Biochemist: I'd like to understand the face of the target that this binder covers: a largely greasy helical stretch with an acidic residue at its edge. The target is a putative translation initiation inhibitor of the yjgF family, from Pseudomonadota, and the sequence we have may be only one domain of it.
The target sequence is: MYLAGQIAEDTDQDITGQTREVLGHIDCLLKEANSNKAHLLSVQIYISDMIHFPGMNAVWDSWVAEDNTPPRATVEAKLANPACLVEIVVIAAQRS
The binder is a nanobody, numbered straight along its chain, and its starting sequence is: EVQLLESGGGLVQPGGSLRLSCAASGRTDSIYIMAWFRQAPGKERELVSEINRDGKTNYADSVKGRFTISRDNSKNTLYLQMNSLKPEDTAVYYCNAFAKRGGPFESYWGQGTLVTVSS

Modelled complex:
Amino acid sequence: MYLAGQIAEDTDQDITGQTREVLGHIDCLLKEANSNKAHLLSVQIYISDMIHFPGMNAVWDSWVAEDNTPPRATVEAKLANPACLVEIVVIAAQRS
Amino acid sequence: EVQLLESGGGLVQPGGSLRLSCAASGRTDSIYIMAWFRQAPGKERELVSEINRDGKTNYADSVKGRFTISRDNSKNTLYLQMNSLKPEDTAVYYCNAFAKRGGPFESYWGQGTLVTVSS
Repeated sequence: MYLAGQIAEDTDQDITGQTREVLGHIDCLLKEANSNKAHLLSVQIYISDMIHFPGMNAVWDSWVAEDNTPPRATVEAKLANPACLVEIVVIAAQRS
Repeated sequence: EVQLLESGGGLVQPGGSLRLSCAASGRTDSIYIMAWFRQAPGKERELVSEINRDGKTNYADSVKGRFTISRDNSKNTLYLQMNSLKPEDTAVYYCNAFAKRGGPFESYWGQGTLVTVSS
């Protein structure tokens, strides 16, 4: 299952708030698709500036399933909306 | 490997100031970003401020205008100048370093220093 890239709707938040909102969107979408974060297969993270890495990563580390850590790549990219600090694209397995 | 040691915490009255220090040792040439985090009792650890090698800084909204992050490259030391302290700033403050040597970033943490803001 391939999810569209997730971004925060409230871009007035700092990196911590935006990352939490994005991961919340992913939780909801995974649940709707009969999946969850323990079934993540691949994660691509885009941050608008590498300075945001520590804040993004701290939220990620508190959220990720400890016994099923997916492959993850994080890169700096110019995002379509300048107020958007993070975008996350996931691939997950579904329950058949 | 990177080792981090914080100091400068203590008890201070509202409106007061403290300066935290974080001495970095080991493979400090691999450090890309340094940061201060804090964790209040019963709360998750939260980002306070960060600084990269070029001196670019970022601050949490709750501390903007009151806290100043800085770095002394000759001493491999990170500082956090905390002014106009409020009771809600009470927390254990942690130094954090992200290092990269051709692979994924690795995160290193200090032991923390307690800041208590109380009248």
Which residues meet in that complex?

Structural biologist: On the target, Met50, Ile51, Phe53, Pro54, Gly55, Asn57 and Ala58 form the greasy patch, with Asp49 beside it. On the binder, Tyr32, Ile33, Phe98 and Phe105 cover much of that patch, helped by framework residues Phe37 and Leu47. Glu50 and Asn52 rest against the target's Ile51, Lys56 pairs with Asp49, and Glu44 pairs with Arg20. Keep in mind that the structures and the binding effects are all computed: plausible, but not measured.

Biochemist: Then the first round, on the starting design as the parent sequence. Phe98 of the binder lies against the target's Phe53, Pro54 and Asn57. Does aspartate in place of Phe98 reduce binding to the target?

Structural biologist: No, predicted binding holds at about the same level, so the parent sequence stays. Asp98 still meets Phe53 but loses Pro54 and Asn57, and the binder's Leu47 lets go of Gly55. Losing an aromatic ring from a greasy patch would normally look costly, so the contacts don't explain the tie.

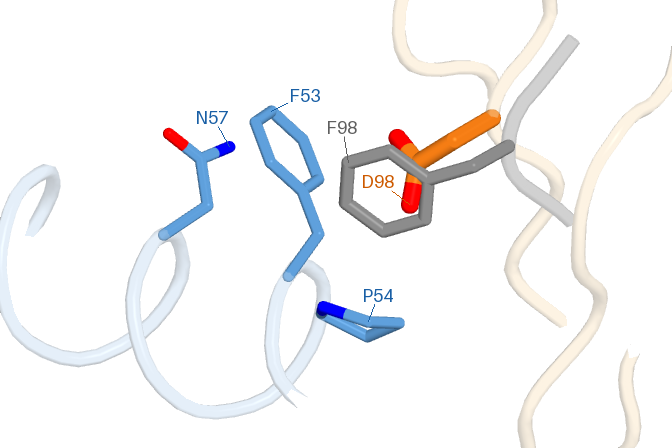
Aspartate in place of Phe98 of the binder, with the old side chain gray, the new one orange and the target's Phe53, Pro54 and Asn57 blue. Throughout, dashed lines are the polar contacts of just the one model drawn; the discussion ignores those that don't recur across predictions.

Biochemist: Next is leucine in place of Glu50, a binder residue that sits against the target's Ile51. Is that variant worth pursuing for binding?

Structural biologist: No, it is predicted to bind worse, and the parent sequence stays. The model can't settle on how Leu50 would sit, so there are no new contacts to trust. Leucine might seem a good match for an isoleucine, but it gives up glutamate's charge and hydrogen-bonding ability, which probably matter here.

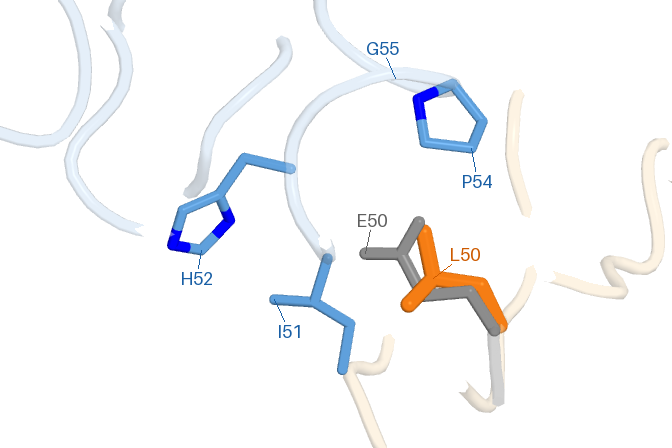
Leucine in place of Glu50 of the binder, near the target's Ile51, His52, Pro54 and Gly55.

Biochemist: My supervisor asked me to check this one: is the version with aspartate in place of Glu106 a better binder than the parent sequence? Glu106 is in the third binding loop, but has no steady contact with the target.

Structural biologist: No, the two are predicted to be on par, and the parent sequence stays. Asp106 has no steady contact either. The mutation keeps the negative charge and only shortens the side chain, which fits so small an effect.

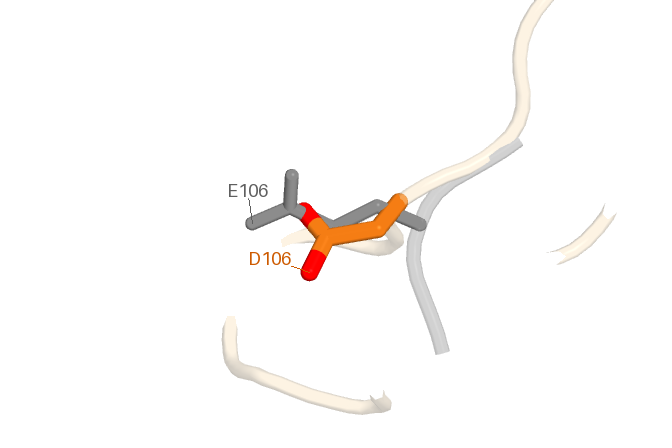
Aspartate in place of Glu106 of the binder, with no target residue close enough to be drawn.

Biochemist: Now Asn52, which also rests on the target's Ile51. True or false: leucine in place of Asn52 makes the binder a weaker one?

Structural biologist: True, it is predicted to become weaker, so the parent sequence stays. Once again the modelled placement is too uncertain to read contacts from. The likely problem is swapping a polar side chain for a purely greasy one.

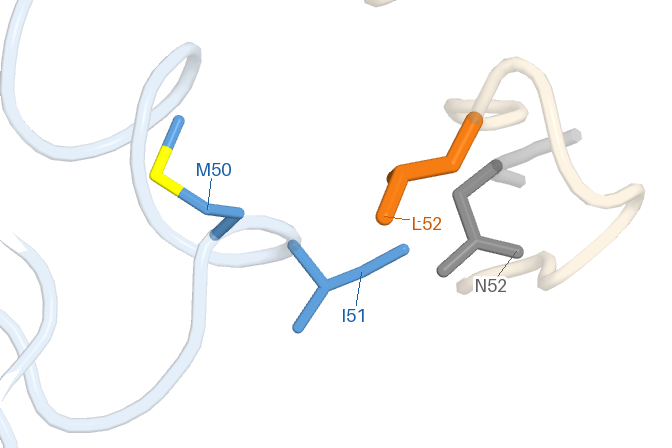
Leucine in place of Asn52 of the binder, near the target's Met50 and Ile51.

Biochemist: This round has three mutations at once: phenylalanine in place of Ile33, tryptophan in place of Lys56 and methionine in place of Phe105. Ile33 touches the target's Ile51 and Pro54, Lys56 pairs with Asp49, and Phe105 covers Met50 and Phe53. Would the triple variant bind better or worse than the parent sequence?

Structural biologist: Worse, by prediction, and the parent sequence stays. None of the three new side chains gets a reliable position. Tryptophan can't replace lysine's positive charge opposite Asp49, which may contribute, but the round can't say which mutation does the harm.

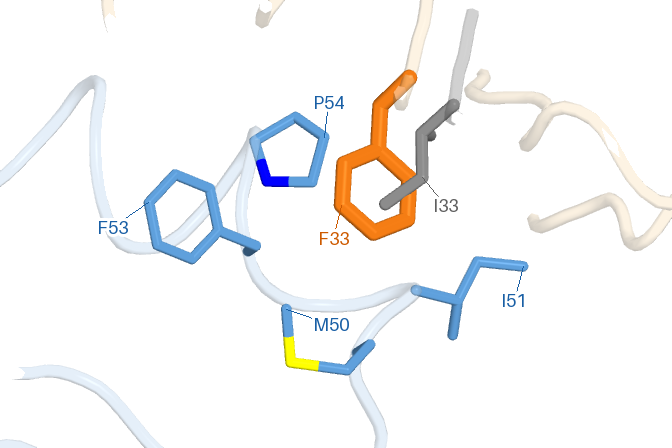
Phenylalanine in place of Ile33 of the binder, near the target's Met50, Ile51, Phe53 and Pro54.

Biochemist: Another triple: tyrosine in place of Glu50, arginine in place of Lys56 and histidine in place of Asn58. Glu50 touches the target's Ile51, Lys56 pairs with Asp49, and Asn58 only grazes Ile51 and His52. What is this likely to do to binding?

Structural biologist: Likely diminish it, according to the predictions, so the parent sequence stays. The new side chains have no dependable placement. Arginine keeps the positive charge, so loss of charge at position 56 can't be the reason. Loss of the acid at position 50 is a candidate, but the mutations aren't separated.

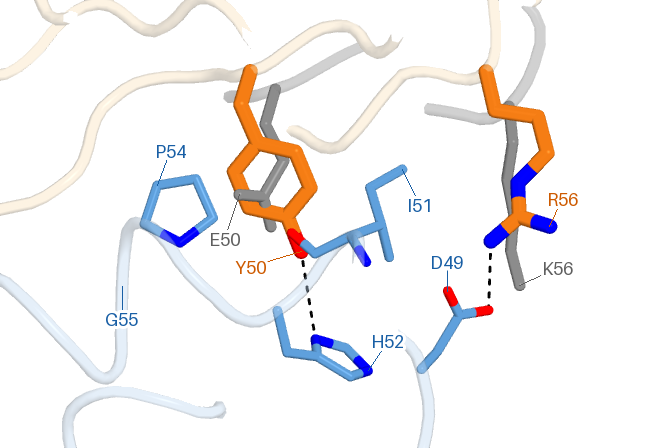
Tyrosine in place of Glu50 and arginine in place of Lys56 of the binder, near the target's Asp49, Ile51, His52, Pro54 and Gly55.

Biochemist: The binder has an Ile51 of its own, which lightly touches the target's Ile51. Does aspartate in place of the binder's Ile51 reduce binding?

Structural biologist: Yes, it is predicted to reduce it, and the parent sequence stays. The model gives no trustworthy position for Asp51. A negative charge facing a greasy isoleucine is a poor match, which is the likely reason.

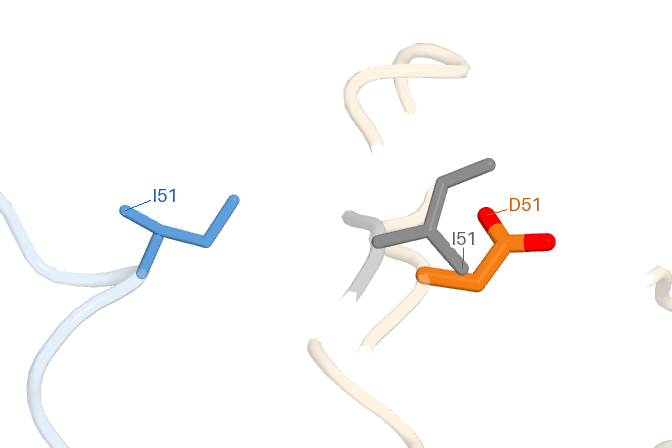
Aspartate in place of Ile51 of the binder, near the target's own Ile51.

Biochemist: Let's take Lys56 by itself, with its salt bridge to the target's Asp49. Is threonine in place of Lys56 worth pursuing for binding?

Structural biologist: No, it is predicted to bind worse, so the parent sequence stays. The pose becomes uncertain here too. Threonine is shorter and uncharged, so it can't form that salt bridge, and this time no other mutation clouds the picture.

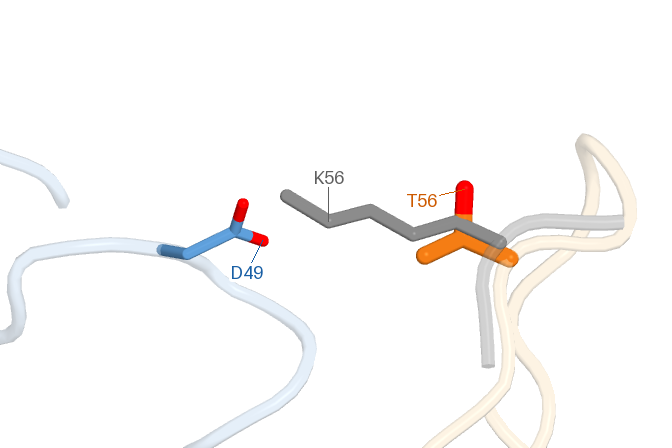
Threonine in place of Lys56 of the binder, near the target's Asp49.

Biochemist: Asn58 alone now, which just grazes the target's Ile51 and His52. Is the version with tyrosine in place of Asn58 a better binder than the parent sequence?

Structural biologist: Yes, it is predicted to be the better binder, and it becomes the new parent sequence. Tyr58 reaches Asp14, Ile15, Ile51 and His52, and its side chain hydrogen-bonds to the backbone of Ile15. The binder's Lys56 also gains contact with Ile51, while Asn52 loses its own. A larger aromatic side chain that covers more of the target is the probable reason.

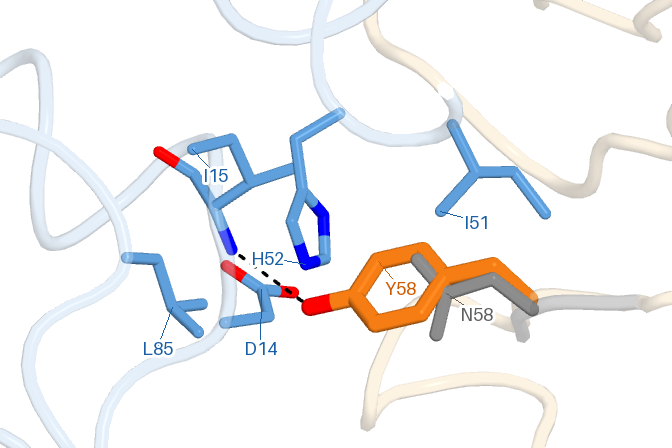
Tyrosine in place of Asn58 of the binder, near the target's Asp14, Ile15, Ile51, His52 and Leu85.

Biochemist: On that new parent, three mutations together: isoleucine in place of Thr57, leucine in place of Phe98 and tyrosine in place of Phe105. Thr57 skims the target's Ile51, Phe98 touches Phe53 and Pro54, and Phe105 touches Met50. True or false: this makes a weaker binder?

Structural biologist: True, it is predicted to be weaker, so the parent with Tyr58 stays. Ile57 finds no steady contact and Leu98 keeps only Phe53, although Tyr105 touches both Met50 and Phe53. Elsewhere, Tyr58 loses Ile15 and its hydrogen bond there, and Lys56 loses Ile51. Those losses may account for the drop, but no single mutation can be blamed.

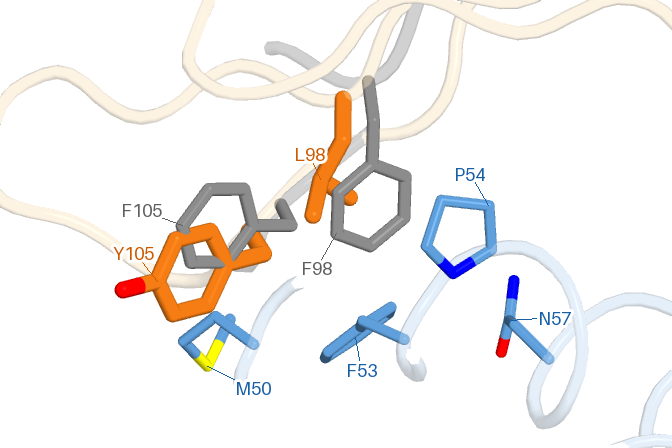
Leucine in place of Phe98 and tyrosine in place of Phe105 of the binder, near the target's Met50, Phe53, Pro54 and Asn57.

Biochemist: Leucine in place of Glu50 comes up again, now with Tyr58 in the parent sequence. Glu50 still touches the target's Ile51. Would this variant bind better or worse than the parent?

Structural biologist: Far worse, by prediction, and the parent sequence stays. The model again has no firm position for Leu50. Tyr58 doesn't rescue the mutation, which supports the idea that a charged, polar side chain is needed at position 50.

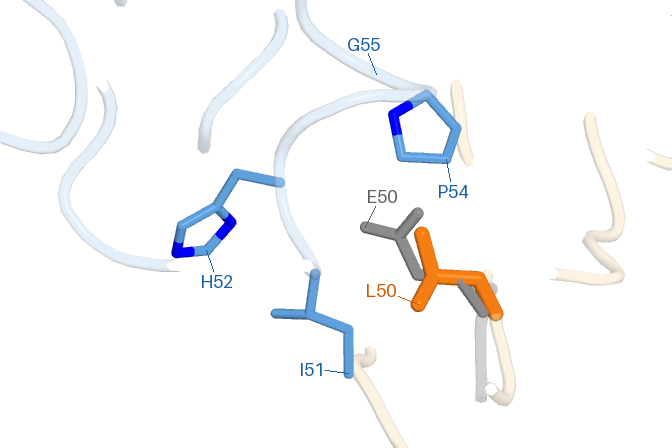
Leucine in place of Glu50 of the binder, in the parent with Tyr58, near the target's Ile51, His52, Pro54 and Gly55.

Biochemist: Next, phenylalanine in place of Tyr32, valine in place of Ile33 and tyrosine in place of Phe98. In the current parent, Tyr32 has no steady contact, Ile33 touches the target's Ile51 and Pro54, and Phe98 touches Phe53 and Pro54. What is this combination likely to do to binding?

Structural biologist: Likely enhance it, and by a large margin in the predictions, so it becomes the new parent sequence. Phe32 now meets Met50 and Phe53, Val33 keeps both of its predecessor's contacts, and Tyr98 adds a hydrogen bond with Asn57. Around them, the binder's Ala35 meets Pro54, and Glu50 reaches His52 and hydrogen-bonds through its side chain to the backbone of Gly55. The salt bridge from Glu44 to Arg20 is lost. The fuller contact probably outweighs that loss, but the three mutations can't be ranked.

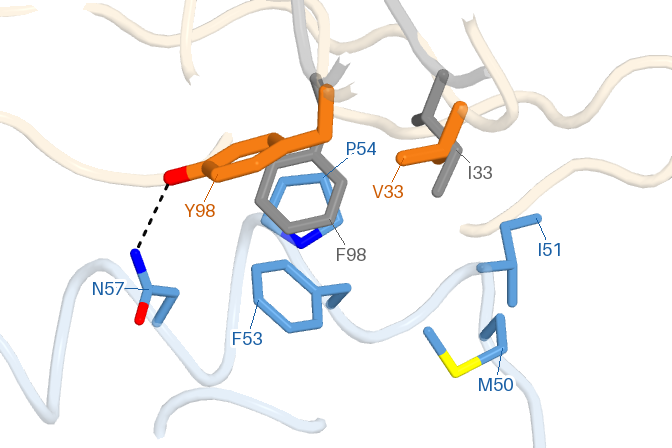
Tyrosine in place of Phe98 and valine in place of Ile33 of the binder, near the target's Met50, Ile51, Phe53, Pro54 and Asn57.

Biochemist: Back to Asn52, which now only brushes the target's Asp49 and Ile51. Does serine in place of Asn52 reduce binding?

Structural biologist: No, predicted binding holds, and the parent sequence stays. Ser52 sits against Ile51. Serine is also small and polar, which may be why it is tolerated where leucine was not.

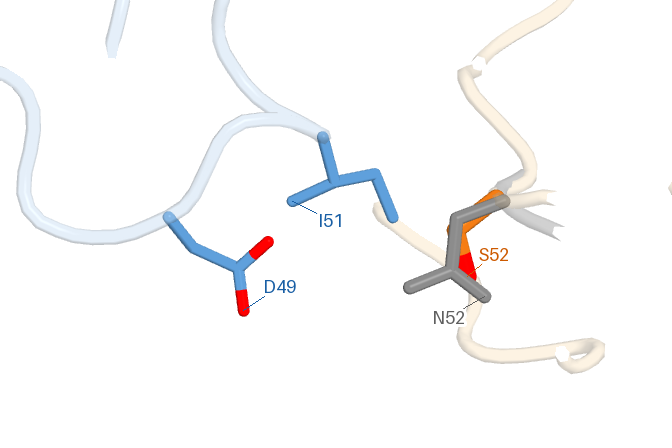
Serine in place of Asn52 of the binder, near the target's Asp49 and Ile51.

Biochemist: Asn96, at the start of the third loop, lightly touches the target's Pro54. Is arginine in place of Asn96 worth pursuing for binding?

Structural biologist: No, it is predicted to bind far worse, so the parent sequence stays. The model can't place Arg96 reliably. A long, charged side chain is probably hard to accommodate beside a proline in a greasy patch.

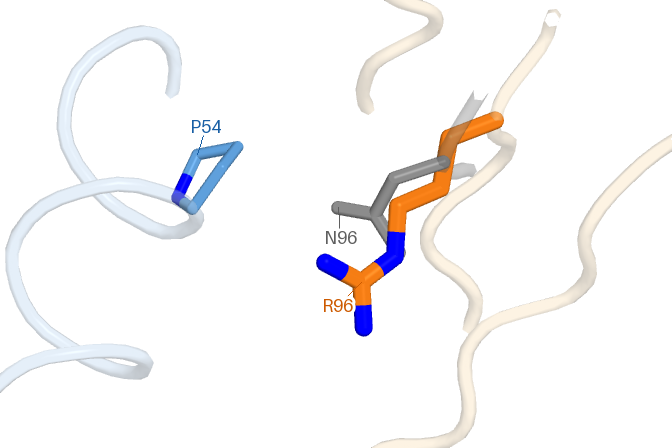
Arginine in place of Asn96 of the binder, near the target's Pro54.

Biochemist: Phe105 touches the target's Met50 and Phe53. Is the version with tryptophan in place of Phe105 a better binder than the parent sequence?

Structural biologist: No, it is predicted to be a much poorer binder, and the parent sequence stays. Trp105 keeps both contacts, and Asn52 even gains a hydrogen bond with Asp49 and contact with Ile51. But Phe32 loses Met50 and Phe53, and Leu47 loses Gly55. The bulkier ring may be disturbing its neighbours.

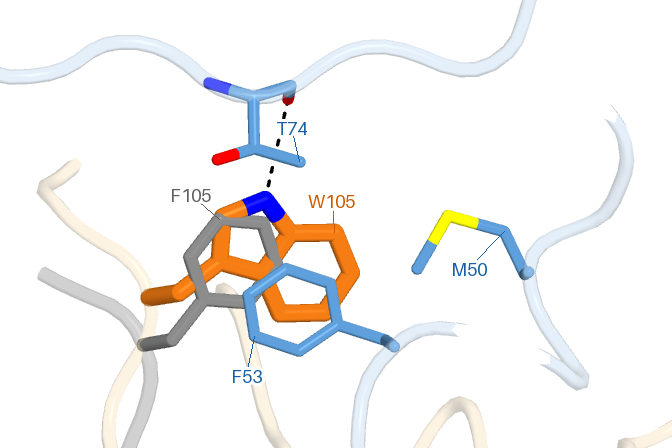
Tryptophan in place of Phe105 of the binder, near the target's Met50, Phe53 and Thr74.

Biochemist: And Glu106 again, still without a steady contact to the target. True or false: proline in place of Glu106 makes the binder a weaker one?

Structural biologist: False, it is predicted to become a stronger binder, and it is the new parent sequence. Pro106 has no steady contact with the target either, so the contacts don't explain the gain.

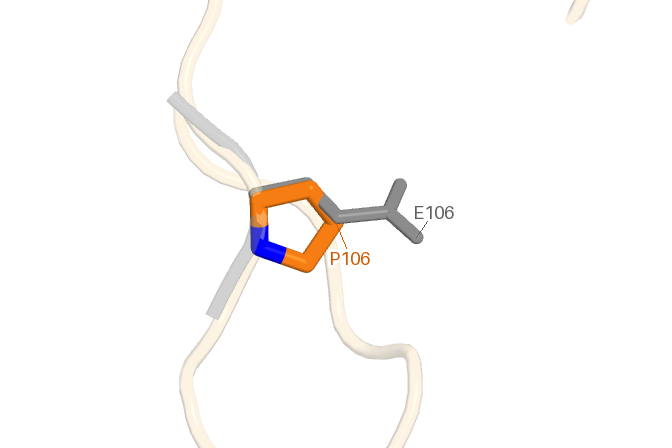
Proline in place of Glu106 of the binder, with no target residue close enough to be drawn.

Biochemist: So where does that leave the best design?

Structural biologist: That last variant is the best overall, and it is predicted to bind far better than the starting design. It carries Phe32, Val33, Tyr58, Tyr98 and Pro106.
The final binder sequence is: EVQLLESGGGLVQPGGSLRLSCAASGRTDSIFVMAWFRQAPGKERELVSEINRDGKTYYADSVKGRFTISRDNSKNTLYLQMNSLKPEDTAVYYCNAYAKRGGPFPSYWGQGTLVTVSS

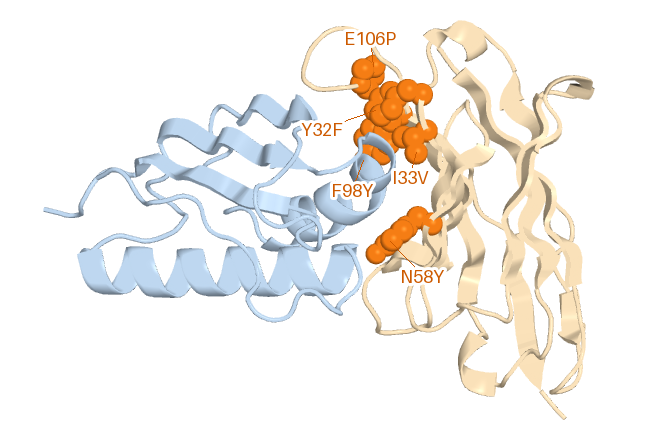
The whole final complex, with the target pale blue, the binder pale orange and the side chains that differ from the start shown as orange spheres.

Biochemist: What does this target want from a binder, then?

Structural biologist: The predictions favor aromatic side chains over the greasy patch. Phe32 and Phe105 cover Met50 and Phe53, and Tyr98 covers Phe53 and Pro54 while bonding to Asn57. Position 105 looks best left as phenylalanine: tryptophan alone is costly, while methionine and tyrosine appear only in losing combinations. Position 98 is less clear, since aspartate alone ties with phenylalanine in the starting design, and tyrosine arrives alongside two other mutations. Val33 suits Ile51 and Pro54, though it too is never tested alone.

Biochemist: And the second loop?

Structural biologist: There the predictions favor a more polar set. Keep glutamate at 50, lysine at 56 to pair with Asp49, and a small polar residue at 52. Tyrosine at 58 is the clearest single gain, reaching Asp14, Ile15, Ile51 and His52. Avoid leucine at 50 or 52, an acid at 51, and arginine at 96. Proline at 106 is favored as well, for reasons the contacts don't show. One thing to watch is the binder's Asp61: its backbone hydrogen-bonds to Asp14, but the two negative charges sit close together, and no round tests a change there.